# Fitting a minibinder to a phage helix-turn-helix protein

The surface the binder covers is mostly helical, bordered by strands and loops, and it mixes aromatic and aliphatic side chains with lysines and arginines. It belongs to our target, a helix-turn-helix domain protein from unclassified Caudoviricetes.

The target sequence, possibly one domain of the protein: MRFKLESIRSSWKMAKAISEPKPHHNKNPGKEDVLSALKSAPYGITIRDLMKKTGFVKGKVYRCINELVDHGVVIQKKRVGTSLFYFYIE

The starting minibinder, 91 residues long: SEKDNLEKILKLIIKLIKKIMKGNFSKEEIIKILKTLKKLFAKVGFADAVDDAKDAIKDIEDGESPKDVLLTLLDILQDEEVIEKIFEKLS

Predicted structure:
């Protein structure tokens, strides 16, 4: 079996793009708590710290972030060492 | 072998990606794939990914959209660099 890392990354990116956002989808109660936590961390915040600040499990934090992005909130990721930081872009 | 299990994980991740793109899947089919993926993650020692797969199964069983749960799981596994770790071990 021959696997290519870049091929898998490309396929995942395409799958996200095909699953276009539902702008009126409002399925994740507490997404505003996640947004508040992002806004309070101008240097970025990890998923682990978002979980701690909101009390939400990992999957819920991710669903909230995805819904915020679907609704037009700009959120960026940056890897620093082994840590991945999420940033709210005003 | 560990190499066999790592390759099976890659095959299942690719399969899930393809199912998302085609939209051709059932709740039962996805849960079956996730259970297999959880077992393989355990065999290769990816403890966080075991928990992530377990949580995804529970979310689907609790009535969350299988497509939304899969997209979330793939985001999580990408952030945890699961694919990169697999390629490193296979090299």
């Amino acid at each position: 079996m021959r696997f290519k890392l870049e091929s898998i990354r490309s396929s995942w990116k395409m799958a996200k793009a095909i699953s276009e956002p539902k702008p009126h989808h409002n399925k994740n109660p507490g997404k505003e708590d996640v947004l508040s936590a992002l806004k309070s961390a101008p240097y970025g915040i990890t998923i682990r710290d978002l979980m701690k600040k909101t009390g939400f499990v990992k999957g819920k934090v991710y669903r909230c972030i995805n819904e915020l992005v679907d609704h037009g909130v700009v959120i960026q990721k940056k890897r620093v060492g082994t840590s991945l930081f999420y940033f709210y872009i005003e | 072998s560990e190499k066999d299990n790592l390759e099976k994980i890659l095959k299942l991740i690719i399969k899930l990606i393809k199912k998302i793109m085609k939209g051709n899947f059932s709740k039962e089919e996805i849960i079956k794939i996730l259970k297999t993926l959880k077992k393989l993650f355990a065999k290769v020692g990816f403890a966080d990914a075991v928990d992530d797969a377990k949580d995804a199964i529970k979310d689907i069983e609790d009535g969350e959209s299988p497509k939304d749960v899969l997209l979330t799981l793939l985001d999580i596994l990408q952030d945890e660099e699961v694919i990169e770790k697999i390629f490193e071990k296979l090299s």

Every structure and outcome here comes from computation, with nothing measured in the laboratory. Each variant is made from, and compared with, the parent sequence, meaning the best design up to that point.

## p.Glu80Asp/p.Glu84Met

What happens when binder Glu80 shortens to aspartate and Glu84 becomes methionine? The variant comes out behind in the prediction and is dropped. In helix 4, Asp80 keeps the salt bridge to target Lys58. In helix 5, Met84 still touches target Leu5 but loses both packing and charge pairing with Arg9. That loss is the likelier cause, although the mutations are not separated.

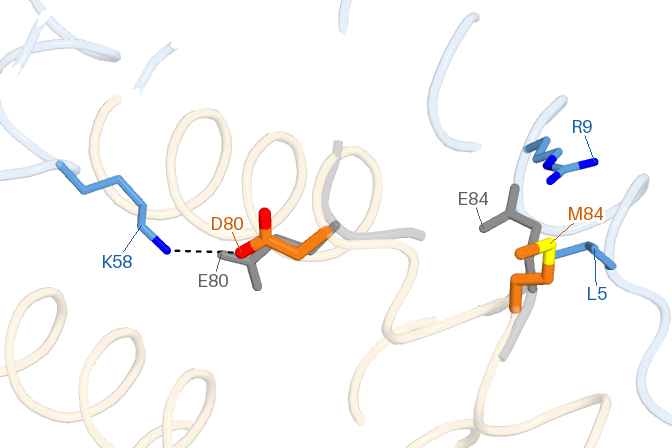
p.Glu80Asp/p.Glu84Met, with old side chains gray, new ones orange, and target Leu5, Arg9 and Lys58 blue. Throughout, dashed lines are the polar contacts of just the one model drawn; the discussion ignores those that don't recur across predictions.

## p.Glu81Gly/p.Phe87Val

How do glycine at binder position 81 and valine at 87 fare? They make a poorer predicted binder and are not kept. Glycine removes the loop's salt bridge to target Arg79. In helix 5, phenylalanine spans target Phe3, Lys4, Leu5 and Ile8, whereas valine reaches only Leu5. Either loss could matter, and a new hydrogen bond from binder Asp75 to target Trp12 apparently cannot compensate.

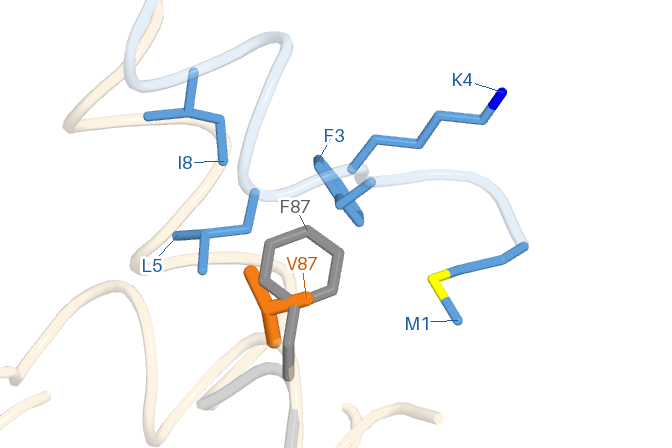
p.Phe87Val beside target Phe3, Lys4, Leu5 and Ile8.

## p.Asp52Glu/p.Leu71Gln

What if binder Asp52 lengthens to glutamate while Leu71 becomes glutamine? This pair is predicted to destabilize the complex severely. In the parent sequence, which stands, Asp52 in helix 3 pairs with target Lys58, and Leu71 in helix 4 rests against target Lys16 and Ser19. The variant cannot be placed reliably, so a displaced charge or a polar group spoiling the packing are only guesses.

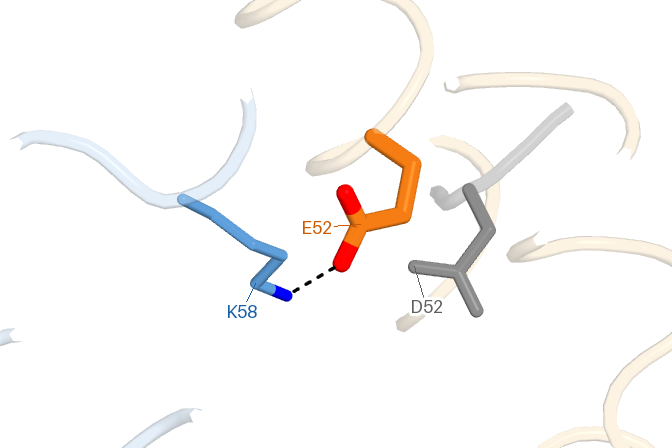
p.Asp52Glu with target Lys58.

## p.Leu74Glu/p.Ile76Trp

What do glutamate at 74 and tryptophan at 76 do in the binder's helix 4? The variant falls far behind in the prediction and is discarded. Leu74 lies against target Trp12, and Ile76 against target Lys58 and Tyr62; once they are replaced, no dependable binding arrangement emerges. Burying a charge and crowding in a large ring are both plausible penalties.

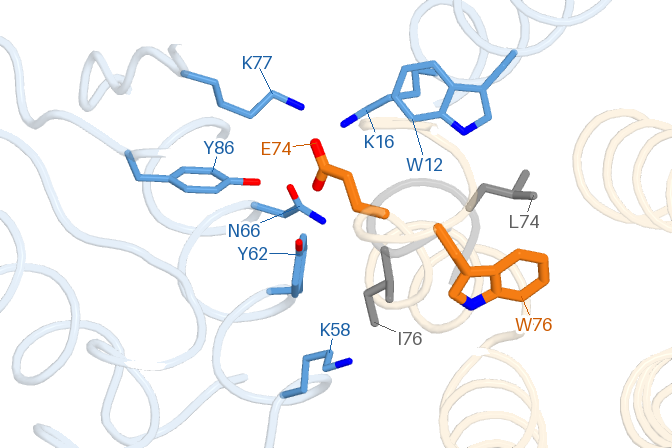
p.Leu74Glu/p.Ile76Trp laid onto the earlier design's pose, with target Trp12, Lys58 and Tyr62.

## p.Asp79Asn

What follows from turning the binder's acidic Asp79 into its amide, asparagine? The result is a far poorer predicted binder, so aspartate stays. From helix 4, asparagine preserves the hydrogen bonds to target Tyr62, Tyr86 and the Arg79 backbone, along with the Leu84 contact. It loses the salt bridge to target Lys77 and the packing against Tyr62. Since the side chains are so similar in shape, charge is probably what matters.

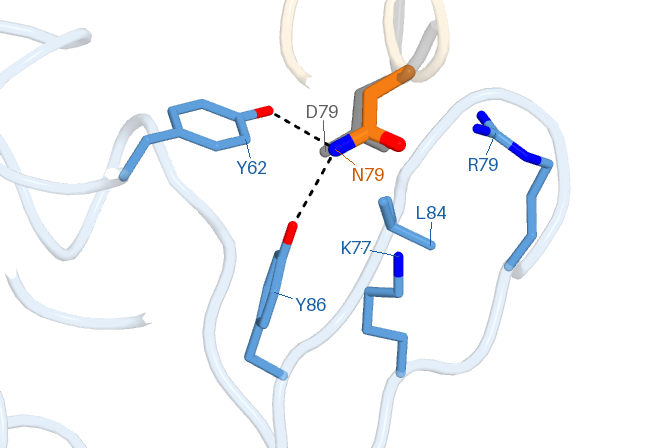
p.Asp79Asn among target Tyr62, Lys77, Arg79, Leu84 and Tyr86.

## p.Ile20Val

How does the binder respond to trimming Ile20 to valine? It comes out about level in the prediction, and isoleucine is retained. This helix 1 position goes from resting on target Ala15 to grazing Ala15 and Ser19. Elsewhere, binder Leu71 and Gln78 make new interactions with target Trp12, while binder Lys67 leaves target Ser19. These shifts may cancel.

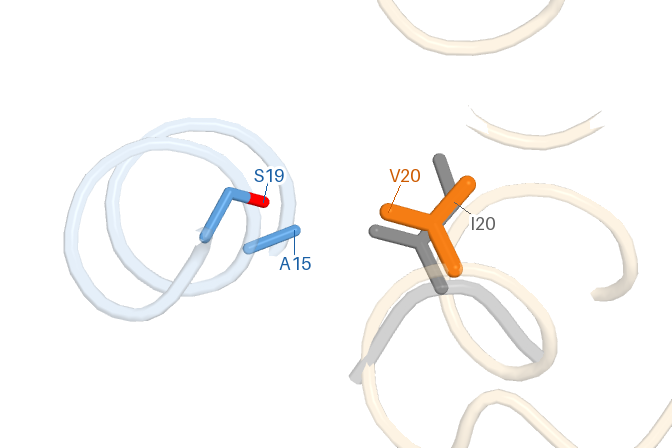
p.Ile20Val near target Ala15 and Ser19.

## p.Lys11Arg

What about arginine for binder Lys11 in helix 1? Predicted binding is essentially unchanged, and the parent sequence stands. Both side chains lie against target Phe3, presumably using the hydrocarbon stem that each carries below its charged tip.

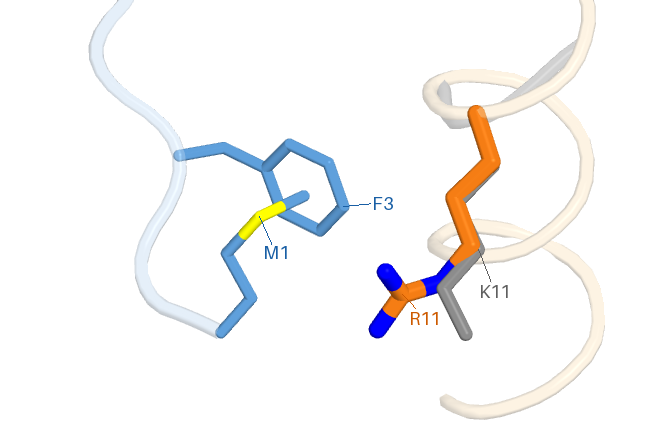
p.Lys11Arg beside target Met1 and Phe3.

## p.Leu74Glu/p.Ile76Lys

Where does binder Glu74 lead when paired with lysine at 76? The mutations are predicted to destabilize the complex greatly, and neither is kept. Charges replace the nonpolar groups that meet target Trp12, Lys58 and Tyr62, and the binder's placement becomes uncertain. Target Lys58 may repel the new lysine, but Glu74 alone could explain both this result and the earlier one with tryptophan.

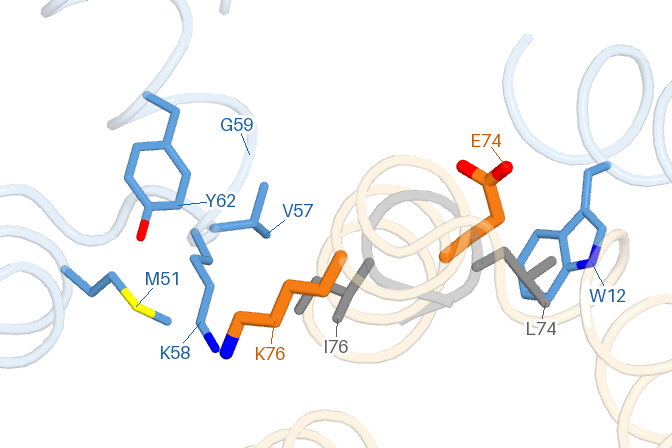
p.Leu74Glu/p.Ile76Lys with target Trp12, Lys58 and Tyr62.

## p.Glu64Asp

What comes of shortening the binder's loop residue Glu64 to aspartate? The variant is neither a better nor a poorer predicted binder, so glutamate remains. A salt bridge to target Lys27 gives way to a glancing contact with Arg63. Perhaps that bridge contributes little because water competes well for both charges.

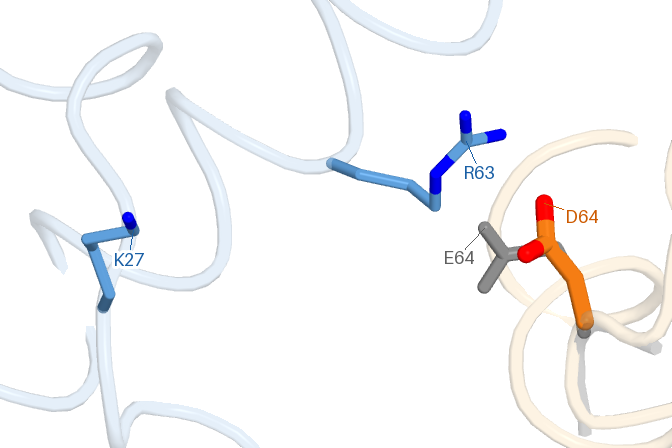
p.Glu64Asp with target Lys27 and Arg63.

## p.Glu7Asp/p.Glu81Asp

And if binder Glu7 and Glu81 both become aspartate? This variant comes out behind in the prediction and is set aside. In helix 1, position 7 slips from packing against target Phe3 to merely brushing it. Asp81 keeps the salt bridge to target Arg79 but loses the accompanying packing, and binder Glu84 stops packing against target Arg9. Reach seems to matter as well as charge, though neither mutation can be singled out.

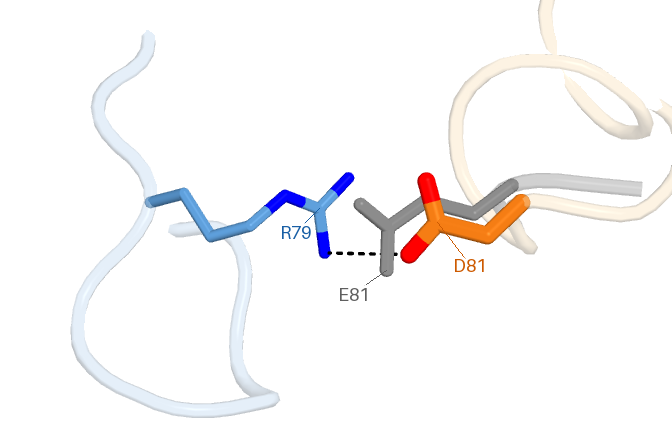
p.Glu81Asp beside target Arg79.

## p.Lys11Ser/p.Ala47Asp

What should we expect from serine at binder position 11 and aspartate at 47? The prediction puts them level with the parent sequence, which stays. Serine keeps only a faint trace of lysine's contact with target Phe3, and position 47 in helix 3 has no lasting target contact in either form. A long side chain at 11 therefore looks dispensable.

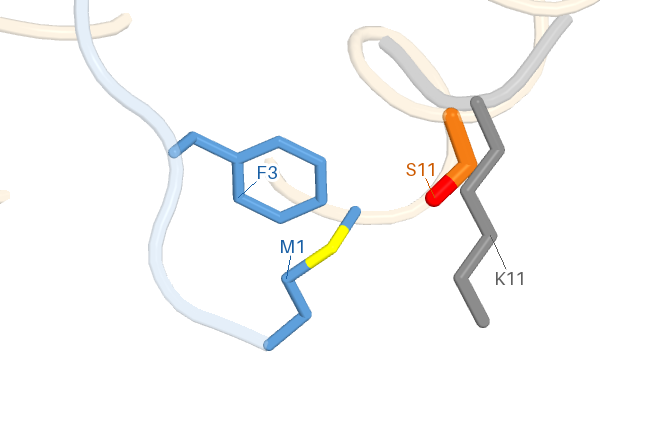
p.Lys11Ser near target Met1 and Phe3.

## p.Lys11Met/p.Glu80Pro

How does methionine at binder position 11 do alongside proline at 80? The variant is a much poorer predicted binder and is dropped. Met11 maintains contact with target Phe3, but Pro80 gives up the bridge to target Lys58. Neighboring binder Asp79 also loses its bonds to target Lys77, Arg79 and Tyr86. Given the tolerance at 11, the likely cause is proline, which lacks a backbone amide hydrogen and may distort helix 4.

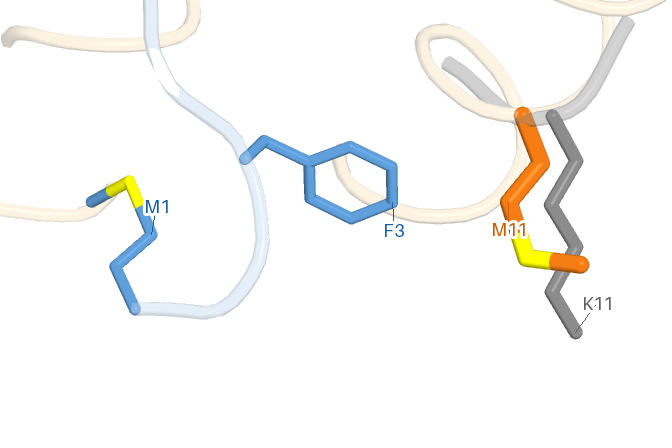
p.Lys11Met with target Met1 and Phe3.

## p.Met21Ala/p.Ile83Val

What happens when binder Met21 shrinks to alanine and Ile83 to valine? The variant comes out ahead in the prediction and becomes the parent sequence. In helix 1, Ala21 keeps target Ala15 but lets go of Met14 and Ile18. In helix 5, Val83 meets target Leu5 and Ile8 just as isoleucine does. The contacts do not explain the gain or reveal which mutation supplies it.

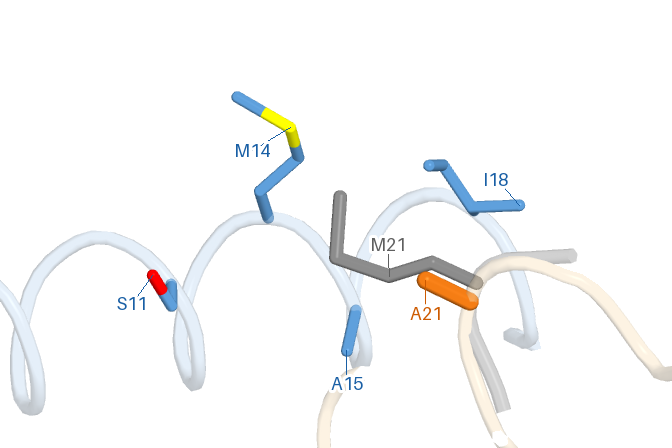
p.Met21Ala with target Ser11, Met14, Ala15 and Ile18.

## p.Glu84Trp

What does tryptophan do in place of binder Glu84? It is predicted to destabilize the complex, so glutamate stays. Contact with target Leu5 survives, but the packing and salt bridge with Arg9 vanish, while binder Leu71 and Gln78 gain interactions with target Trp12. As with methionine earlier, a hydrophobic group seems a poor exchange for that charge pair.

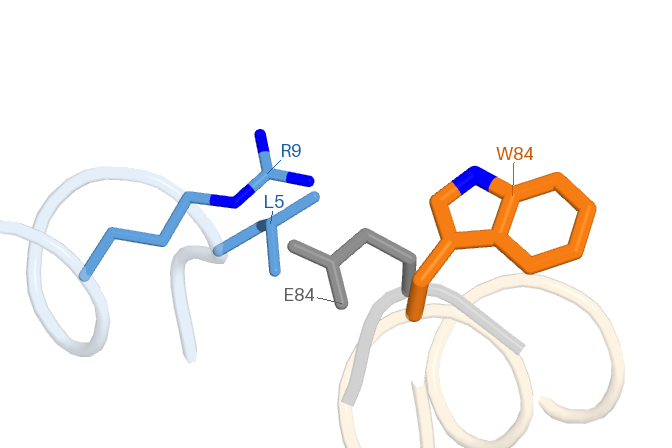
p.Glu84Trp beside target Leu5 and Arg9.

## p.Glu7Asn/p.Glu80Asp

Where do asparagine at binder position 7 and aspartate at 80 leave us? They give a poorer predicted binder and are not carried forward. Asn7 still lies against target Phe3, but this time Asp80 loses the bridge to target Lys58, and binder Thr72 parts from target Arg63. The shorter acid may reach its partner less reliably, though the mutation at 7 could contribute.

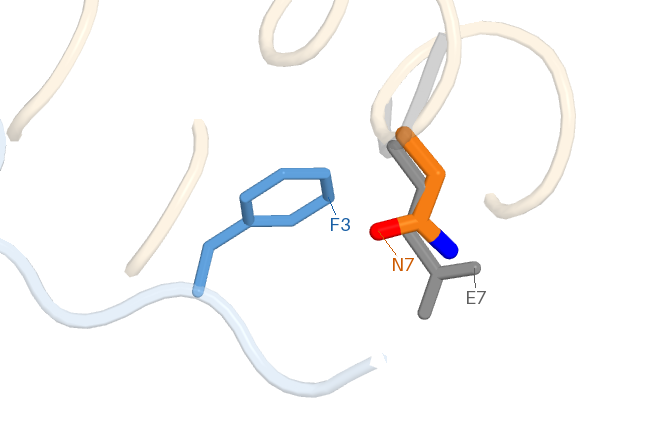
p.Glu7Asn next to target Phe3.

## p.Ile76Arg

How does arginine fare as the sole mutation, at binder position 76? It lands far behind in the prediction, and isoleucine stays. Isoleucine nestles against target Lys58 and Tyr62, whereas the variant has no trustworthy placement. Together with the tryptophan and lysine variants, this suggests a site suited to a compact nonpolar group.

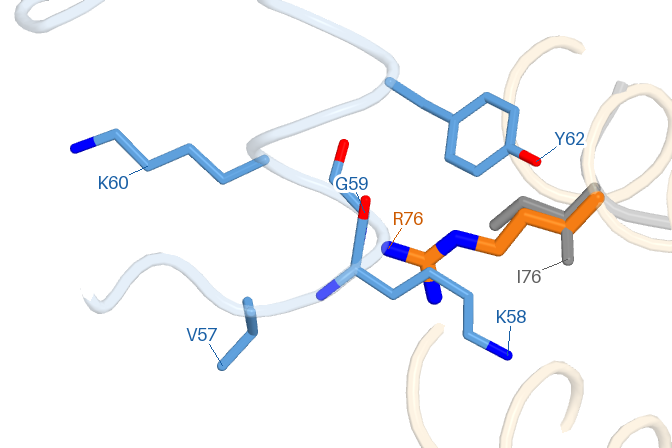
p.Ile76Arg laid onto the earlier design's pose, near target Lys58, Gly59 and Tyr62.

## p.Thr72Ala

What if binder Thr72 in helix 4 becomes alanine? The mutation is predicted to stabilize the complex and joins the parent sequence. Threonine touches target Gly59 and Arg63, while alanine meets Tyr62. Binder Ile20 and Leu71 now pack against target Trp12, and binder Glu64 against target Arg63, although Leu71 leaves target Ser19 and binder Gln78 leaves Trp12. Alanine is small and favors helices, so it may let the surfaces settle together more comfortably.

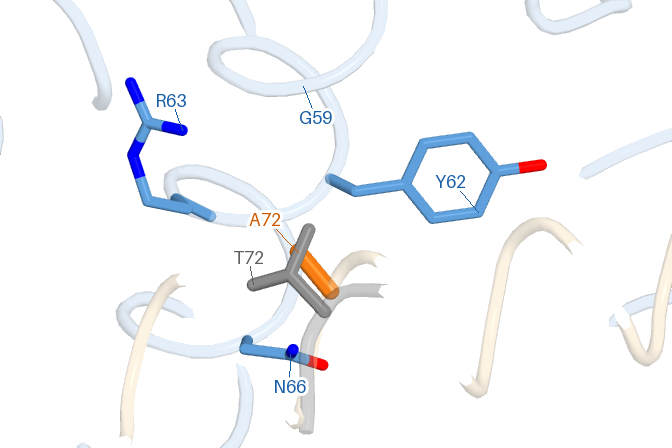
p.Thr72Ala among target Gly59, Tyr62, Arg63 and Asn66.

## p.Lys67Arg/p.Gln78Glu

What do arginine at 67 and glutamate at 78 bring to the binder's helix 4? The variant is a better predicted binder, and both mutations are carried forward. Where lysine simply touches target Ser19, arginine hydrogen-bonds to it and reaches target Pro21, despite approaching the like charge of target Lys27. Glu78 turns a hydrogen bond with target Lys77 into a salt bridge. Either change could account for the gain.

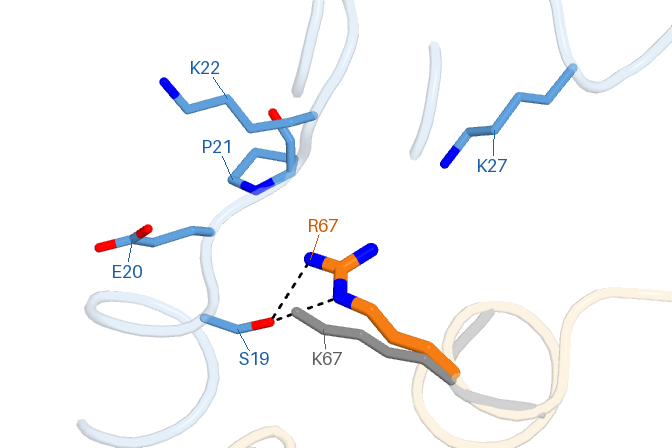
p.Lys67Arg with target Ser19, Pro21 and Lys27.

## p.Ala21Pro

What is the effect of proline in place of binder Ala21? Predicted stability hardly moves, so alanine is retained. Both residues touch target Ala15, while target Trp12 trades a contact with binder Ile20 for one with binder Glu78. This spot in helix 1 apparently tolerates proline's restricted backbone.

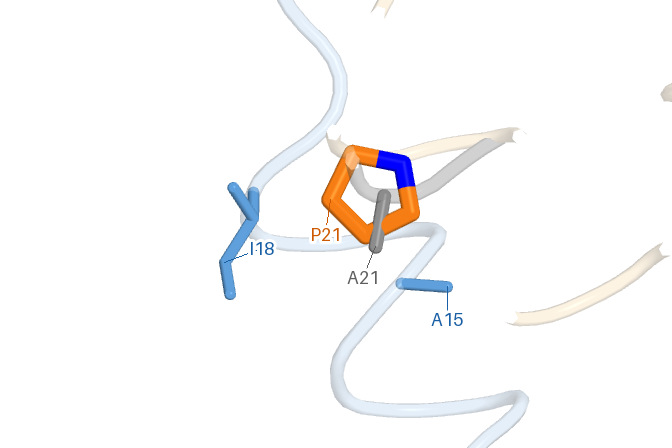
p.Ala21Pro beside target Ala15 and Ile18.

## What this target wants from a binder

The best design overall carries p.Met21Ala/p.Lys67Arg/p.Thr72Ala/p.Gln78Glu/p.Ile83Val. It is a far better predicted binder than the start, and its interface is modelled with confidence.

Its sequence: SEKDNLEKILKLIIKLIKKIAKGNFSKEEIIKILKTLKKLFAKVGFADAVDDAKDAIKDIEDGESPRDVLLALLDILEDEEVVEKIFEKLS

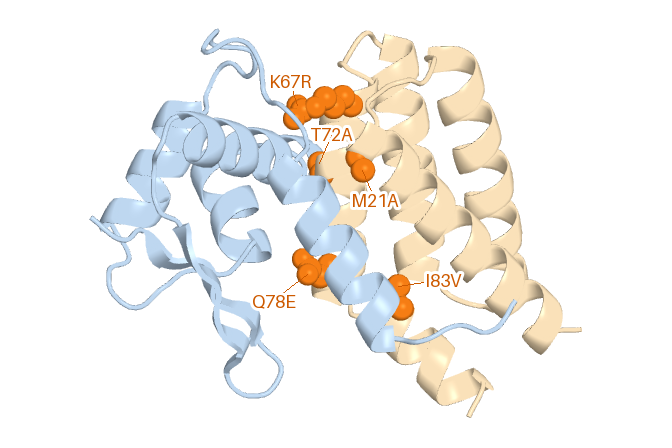
The final complex, with the target pale blue, the binder pale orange and side chains that differ from the start as orange spheres.

The predictions favor acids facing the target's basic residues. The clearest case is binder Asp79, which pairs with target Lys77 amid hydrogen bonds to Tyr62 and Tyr86. Binder Glu84 is likewise favored opposite target Arg9. Paired mutations suggest, less firmly, glutamates at binder positions 78, 80 and 81, facing target Lys77, Lys58 and Arg79, and arginine at 67 beside target Ser19.

They also favor nonpolar side chains of fitting size, notably binder Ala72 and Ile76 against target Tyr62. Binder Leu71 and Leu74 on target Trp12, and binder Phe87 across target Phe3, Leu5 and Ile8, appear worth keeping, though none is changed alone. Binder positions 11, 20, 21 and 64 are more forgiving.

The predictions argue against neutralizing binder Asp79 or Glu84 and against a bulky or positive side chain at 76. With less certainty, they also discourage polar replacements for the leucines at 71 and 74, a small residue at 87, and proline at 80.